A phenylalanine sits on a helix of this target, an Rrf2 family transcriptional regulator from Bacteria candidate phyla, with arginines and lysines around it. The site therefore offers a greasy patch with a positively charged rim.

The target sequence, possibly one domain of the protein, is: MFLTRRSDYGLQAVFALARSSGFVSAKQIAQERNLPAAFVKKLLQKLCRAGLVKASVGKQGGYRLARAPEKISIRELLQALEGDLAPVSCLARDHRCDLADGCTTQHIWAQIDHKIQEALESISLKDIL

The starting design, a 63-residue minibinder, is: MPYTREDLTDLVEMMVEDGEFKKLDTFSDFLKKMRKEYGVNVEKFYDFLKELWDKFKEEEENQ

Predicted complex (target, then binder):
């Protein structure tokens, strides 16, 4: 499984934002979800850099979704949180396969990766609220 | 809101991805940041944080 605690916590934070009508602080999200507040803040900053979340500046700043939930795919969220979503290391963007011998297995994993990406793209944040 | 070892691993991985980790010159600086910025109980996790520091600093030096 390429998903980790950051994806679990990140999705929980995003759910909290989607259920709110305004900006929500990292502290409020962490309290509601029983998560470490600084971890939540780091996840929200990561989502901001990906363009999925907007931050309000200032001491009482907070976060909200950058787009409506129906316009945010699960693929975008997971890509922002995990980076590379490749099912095996030889498909990872920053990895090279040393066994480039016409490997049928790599070709199969590339087809599987493509289908996984399509499935994740077809599911919006609204679909799982 | 206690951290787990898995939480700390993910947190440090995100610090590496963000460029925050490379700015830390010493293990002492890393512990200060984990305690002050992230609220980590560095006394409880001292040995594990040392493992993470060594691992990711070695990875930085390799590329």
């Amino acid at each position: 499984m390429f998903l980790t605690r950051r994806s679990d916590y990140g999705l929980q934070a995003v759910f909290a934002l989607a259920r709110s009508s305004g900006f929500v602080s990292a502290k409020q999200i962490a309290q509601e979800r029983n998560l470490p507040a600084a971890f939540v803040k780091k996840l929200l900053q990561k989502l901001c850099r990906a363009g999925l979340v907007k931050a309000s500046v200032g001491k009482q700043g907070g976060y909200r979704l950058a787009r409506a939930p129906e316009k945010i795919s699960i693929r975008e969220l997971l890509q922002a949180l995990e980076g590379d979503l490749a099912p095996v290391s030889c498909l990872a963007r920053d990895h090279r396969c040393d066994l480039a011998d016409g490997c049928t297995t790599q070709h199969i994993w590339a087809q599987i990766d493509h289908k996984i990406q399509e499935a994740l793209e077809s599911i919006s944040l609204k679909d799982i609220l | 809101m206690p951290y787990t070892r898995e939480d700390l691993t993910d947190l440090v991985e995100m610090m590496v991805e963000d460029g925050e980790f490379k700015k830390l010159d010493t293990f002492s600086d890393f512990l200060k940041k984990m305690r002050k910025e992230y609220g980590v109980n560095v006394e409880k996790f001292y040995d594990f944080l040392k493992e993470l520091w060594d691992k990711f600093k070695e990875e930085e030096e390799n590329q």

The structures here are computed, and every effect on binding comes from a calculation on the interface, with no experiment behind it.

That phenylalanine is target F39. The binder's first helix lies across it, pointing acidic side chains at target R5, R6, K42 and K46, while its N-terminal loop rests on the target's N34, L35 and P36 loop. Each trial is compared with the reference, meaning the best design so far.

Trial 1 makes L11F in the binder's first helix, and predicted affinity rises. The leucine touches only target K42, whereas the phenylalanine also reaches target A38 and F39. The larger ring probably covers more of the nonpolar patch, outweighing the contact that binder Y38 loses with target K42. This design becomes the reference.

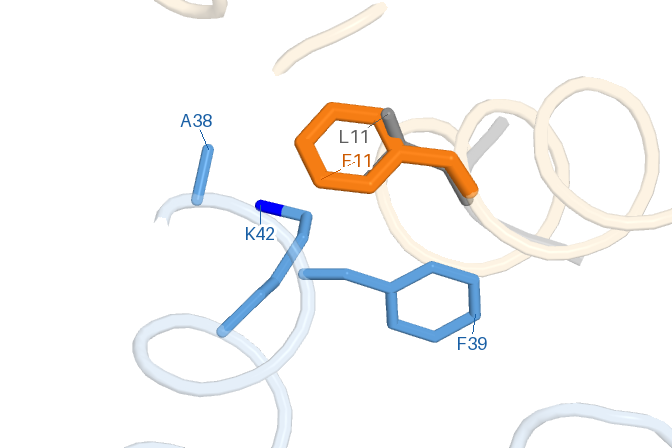
L11F beside target A38, F39 and K42, with the old side chain gray, the new one orange and target residues blue, as in all the close-ups. In every panel, a dashed line is a polar contact in that particular model; the discussion ignores those that don't recur across predictions.

Trial 2 tries M14L, about a turn further along, and predicted affinity holds steady. The methionine lies against target R6, F39, K42 and L43; leucine keeps these and adds K46. Elsewhere, binder Y38 regains target K42 and binder D18 loses a salt bridge to target R49. Either hydrophobic side chain seems to fit, and the reference stays.

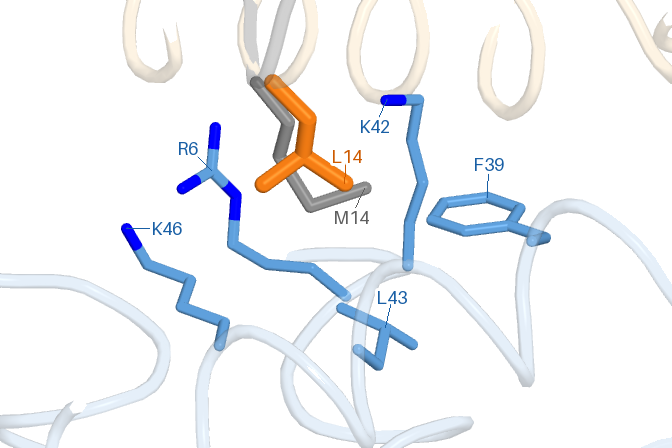
M14L with target R6, F39, K42, L43 and K46.

Trial 3 combines D10A with M14L. Predicted affinity falls sharply, and the binder can no longer be placed with confidence. In the reference, binder D10 hydrogen bonds to target T4 and the backbone of R5 and R6, near the start of a helix, where free amide groups suit a carboxylate. Since M14L alone is tolerated, losing this anchor is the likely cause.

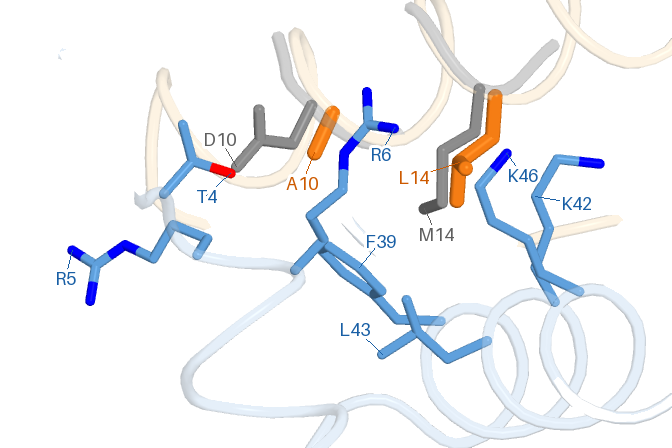
D10A and M14L laid onto the reference pose, near target T4, R5, R6, F39 and K42.

In trial 4, F11A brings a large fall in predicted affinity. The model finds no reliable arrangement for the complex. A methyl group cannot span target A38, F39 and K42 as the ring does, so alanine, leucine and phenylalanine together suggest that this binder position rewards hydrophobic bulk.

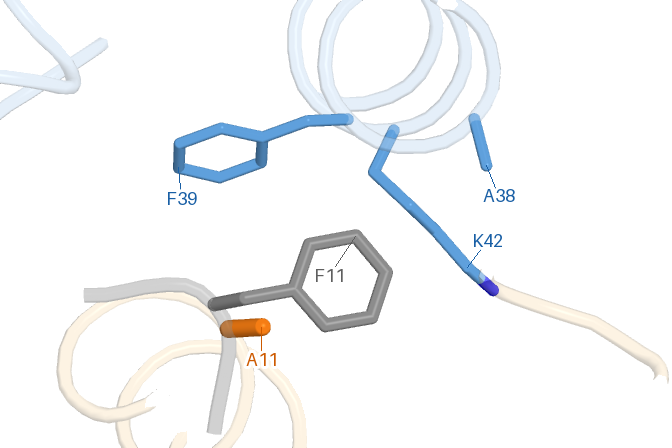
F11A with target A38, F39 and K42.

Trial 5 pairs M14L with E61A, leaving predicted affinity about where it was. Binder position 61, in the third helix, has no lasting contact with the target as either residue. Binder L14 again meets target R6, F39, K42 and K46, though this time it misses L43. Neither change is kept.

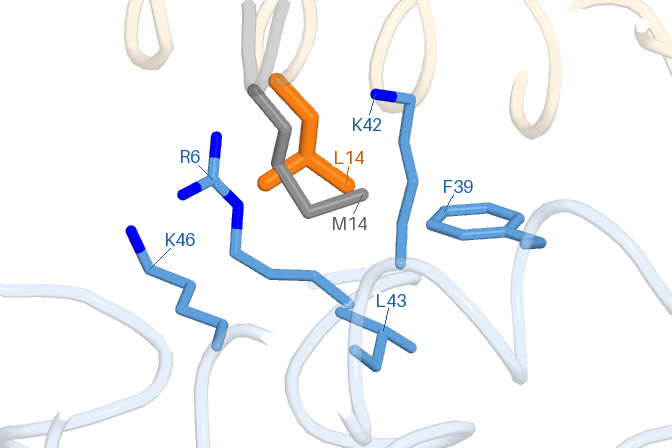
M14L among target R6, F39, K42, L43 and K46.

With E13R in trial 6, predicted affinity is essentially unchanged. Binder E13 forms a salt bridge with target R6, which the new arginine only grazes. Binder D10 picks up a salt bridge to that same R6, perhaps compensating for the charge reversal, while binder F11 loses touch with target A38.

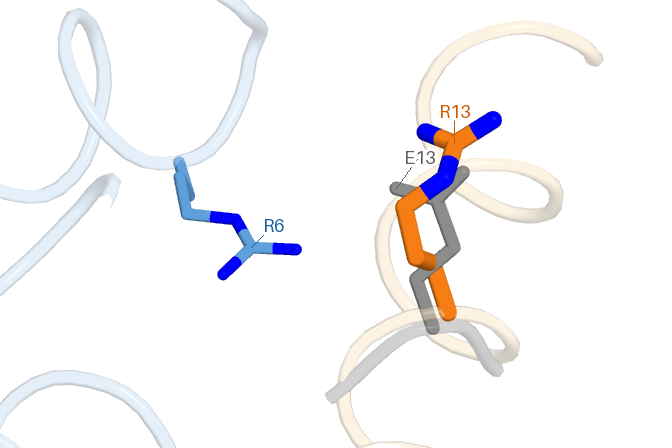
E13R next to target R6.

Trial 7 puts M1R at the binder's N-terminus, and predicted affinity hardly moves. Like methionine, the arginine lies along target N34, L35 and P36, and it adds hydrogen bonds to target Y9 and the backbone of N34. Those extra bonds bring no clear benefit here, so the reference keeps M1.

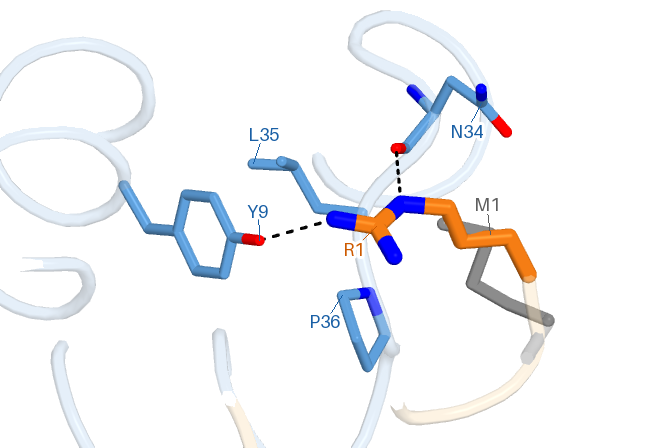
M1R with target Y9, N34, L35 and P36.

Trial 8 makes D7Y, and predicted affinity falls steeply. Binder D7, in the first helix, forms a salt bridge with target R5, hydrogen bonds to Y9 and sits against F39. With tyrosine there, the modelled complex is too uncertain to read. The ring removes the charge and is probably too large for a spot that a short carboxylate suits well.

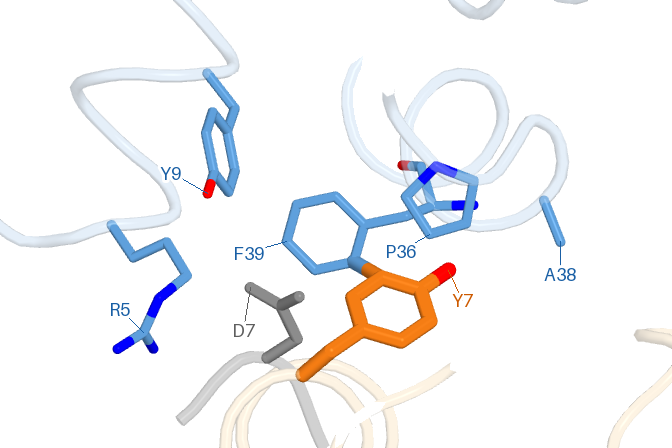
D7Y with target R5, Y9, P36, A38 and F39.

Trial 9 tests Y38F in the binder's second helix. Predicted affinity falls. Both rings touch target A38, so the local contact explains little. Further away, binder M1 loses target N34 and L35, and binder E6 loses its salt bridge to target R5, while binder M14 gains target K46. A small shift of the whole binder may be responsible.

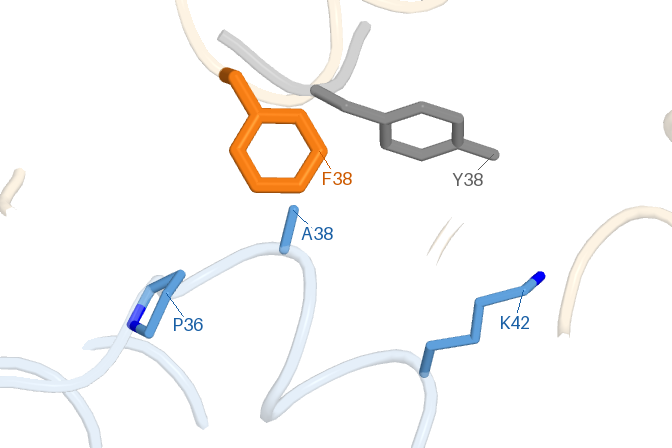
Y38F near target P36, A38 and K42.

For M14D, in trial 10, predicted affinity falls a long way. No trustworthy binding mode emerges. An acid might look attractive near target R6 and K42, but the methionine also covers target F39 and L43. Aspartate probably gives up that hydrophobic contact and puts a charge where water cannot easily reach it.

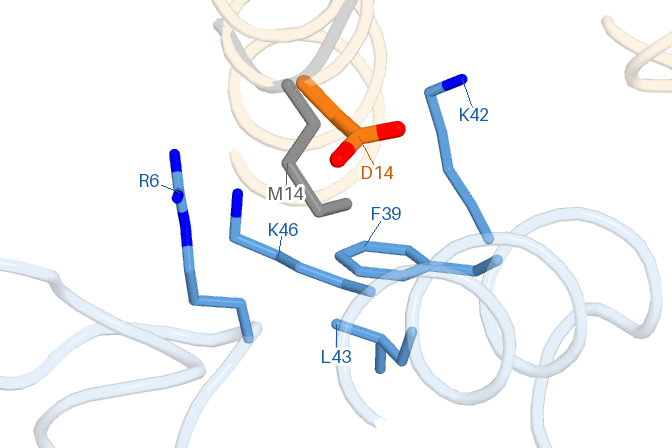
M14D laid onto the reference pose, with target R6, F39, K42, L43 and K46.

Trial 11 makes Y38A, with no real change in predicted affinity. The binder's tyrosine rests on target A38, which the new alanine scarcely reaches. The ring thus appears dispensable, and the fall with Y38F cannot simply be blamed on the missing hydroxyl, since alanine lacks it too.

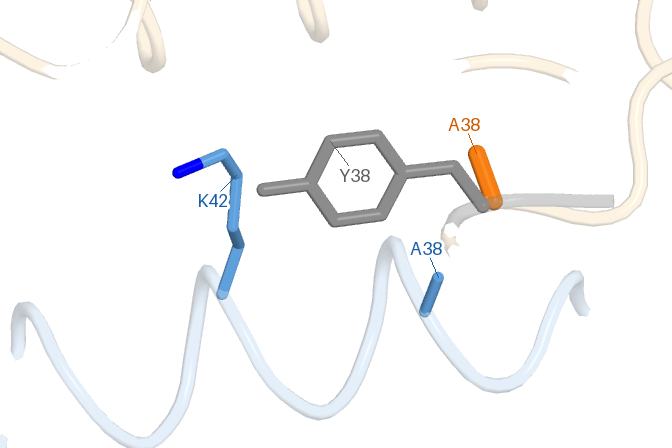
Binder Y38A opposite target A38 and K42.

Trial 12 tries E13M, and predicted affinity falls. The salt bridge from binder E13 to target R6 gives way to a glancing contact, and binder D10 pairs with R6 instead. Much the same happens with the tolerated E13R, so the contacts don't explain the difference. This position may simply prefer a polar side chain.

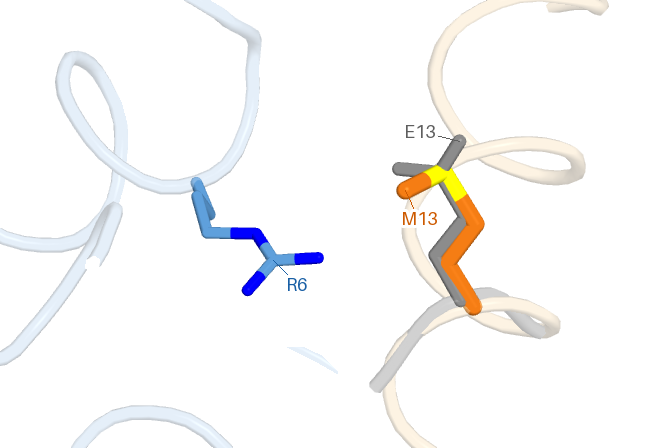
E13M next to target R6.

In trial 13, E17F makes predicted affinity fall heavily. Binder E17, toward the end of the first helix, bridges target R6 and K46, and without it the model cannot settle on a complex. A phenyl ring offers no negative charge to either partner, which plausibly explains the loss, although its bulk could also matter.

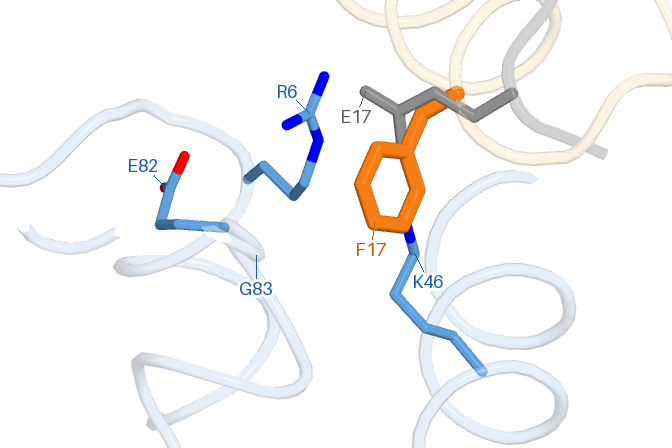
E17F with target R6, K46, E82 and G83.

Trial 14 introduces E6F and M15F together, both in the first helix, and predicted affinity falls by a wide margin. Binder F6 still touches target R5 but cannot form the glutamate's salt bridge, and binder F15 touches target K42 as the methionine does. Binder D10 also loses its hydrogen bond to the backbone of target R6. The blame cannot be divided between the two changes.

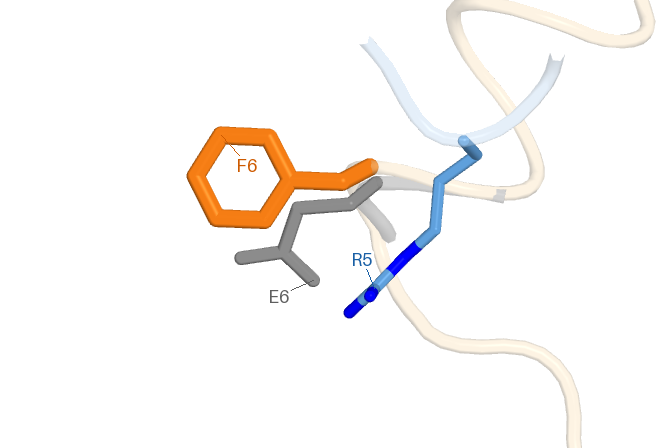
E6F beside target R5.

Trial 15 combines Y3F with E51Q, and predicted affinity rises. In the binder's N-terminal loop, Y3 touches only target P36, while F3 extends to target A38 and F39. Position 51, in the binder's third helix, makes no persistent target contact before or after, and binder D18 loses its salt bridge to target R49. Better coverage of the greasy patch is a plausible reason for the gain, but neither change is tested alone. Both join L11F in the new reference.

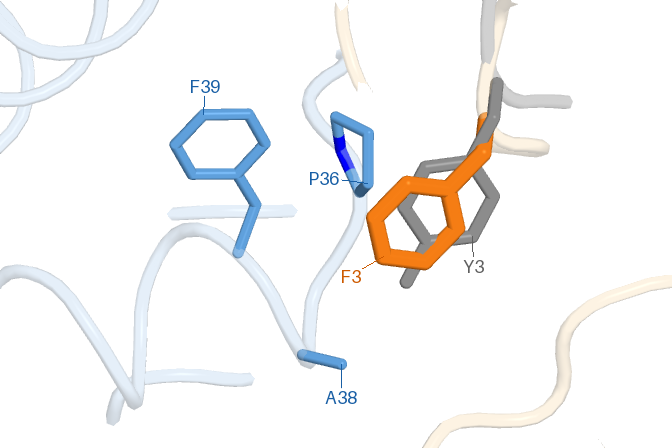
Y3F with target P36, A38 and F39.

Trial 16 applies M14L to this reference, and predicted affinity stays level. Leucine keeps the methionine's contacts and adds target K46, and binder Y38 gains a hydrogen bond to target K42. The two hydrophobic residues still look interchangeable, so M14 remains.

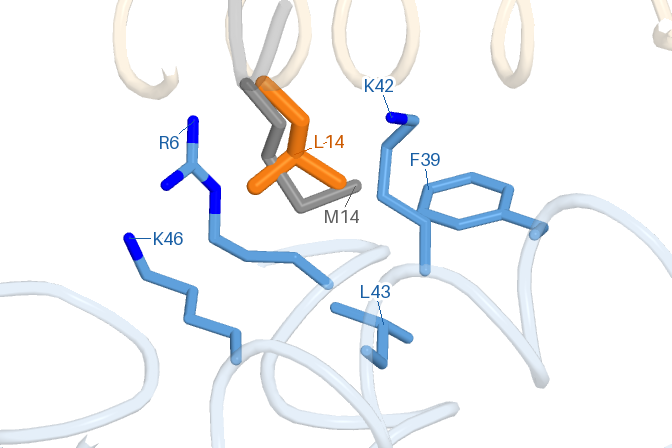
M14L against target R6, F39, K42, L43 and K46.

With M1W in trial 17, predicted affinity falls markedly. Tryptophan keeps the methionine's contacts with target N34 and L35 and adds P36, and binder D18 recovers its salt bridge to target R49. However, binder F3 comes off target A38. The bulky indole may disturb the loop's fit, though the contacts hardly account for so large a fall.

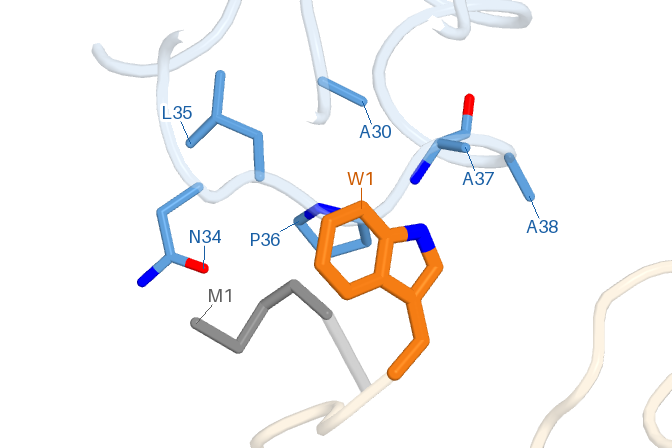
M1W along target N34, L35, P36, A37 and A38.

Trial 18 makes E6A, and predicted affinity is much the same. Alanine still touches target R5 but forms no salt bridge, so that bridge seems expendable, perhaps because binder D7 also pairs with R5. Its loss alone is therefore unlikely to explain trial 14.

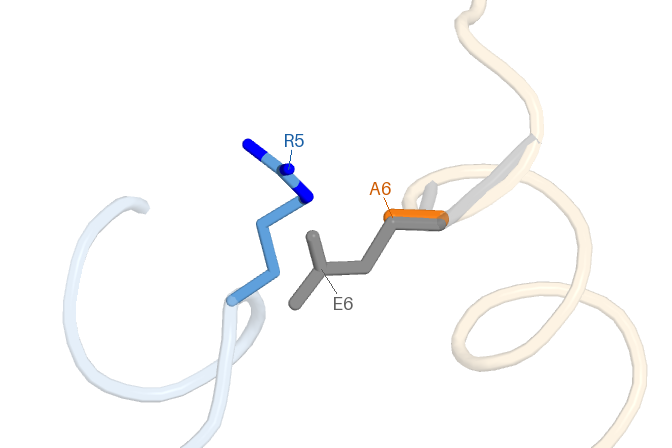
E6A beside target R5.

Trial 19 makes M1R on the current reference, and predicted affinity rises. Where methionine touches target N34 and L35, arginine also covers P36 and hydrogen bonds to target Y9 and the backbone of N34, while its own backbone bonds to that of target L35. This seems to outweigh the like charge of target R5 nearby and the loss of binder E6's salt bridge. The same change is neutral in trial 7, so the benefit may depend on F3 or Q51, with the backbone bond, absent then, a possible contributor. The change is kept.

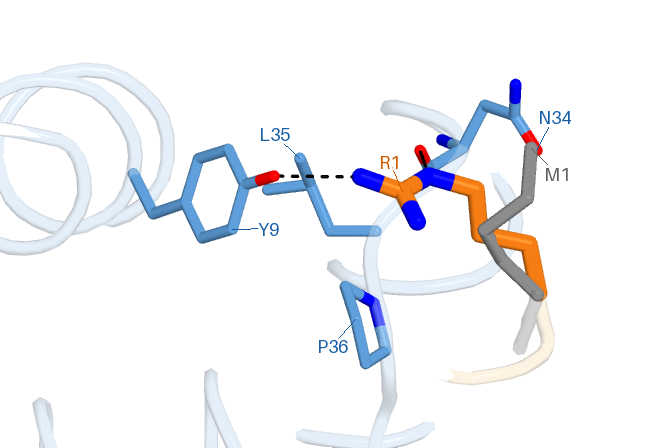
M1R against target Y9, N34, L35 and P36.

The best design overall carries M1R, Y3F, L11F and E51Q. Its predicted affinity is far above that of the start, and its interface is modelled with confidence.

Its sequence is: RPFTREDLTDFVEMMVEDGEFKKLDTFSDFLKKMRKEYGVNVEKFYDFLKQLWDKFKEEEENQ

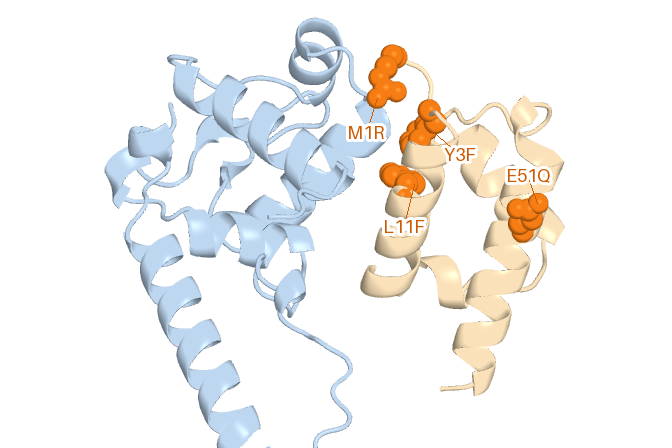
The whole final complex, with the target pale blue, the binder pale orange and side chains that differ from the start as orange spheres.

For this target, the predictions favor a hydrophobic center bordered by well-placed acids. Over target A38, F39, K42 and L43, they favor phenylalanine at binder position 11 and methionine or leucine at 14. Phenylalanine at 3 extends that cover, although its support comes only from a paired change. Around the center, they favor binder D7 for target R5 and Y9, binder D10 at the start of the helix carrying target R5 and R6, and binder E17 between target R6 and K46. Binder D18 and E20 also pair with target K42 but are untested.

At binder position 1, the predictions favor arginine hydrogen bonding to the target's loop, at least alongside F3 and Q51. Position 13 accepts glutamate or arginine, and positions 6 and 38 tolerate alanine. The things to avoid are alanine at 10 or 11, an acid at 14, aromatic rings in place of D7 or E17, tryptophan at 1, and phenylalanines at 6 and 15 together, with smaller predicted penalties for methionine at 13 and phenylalanine at 38.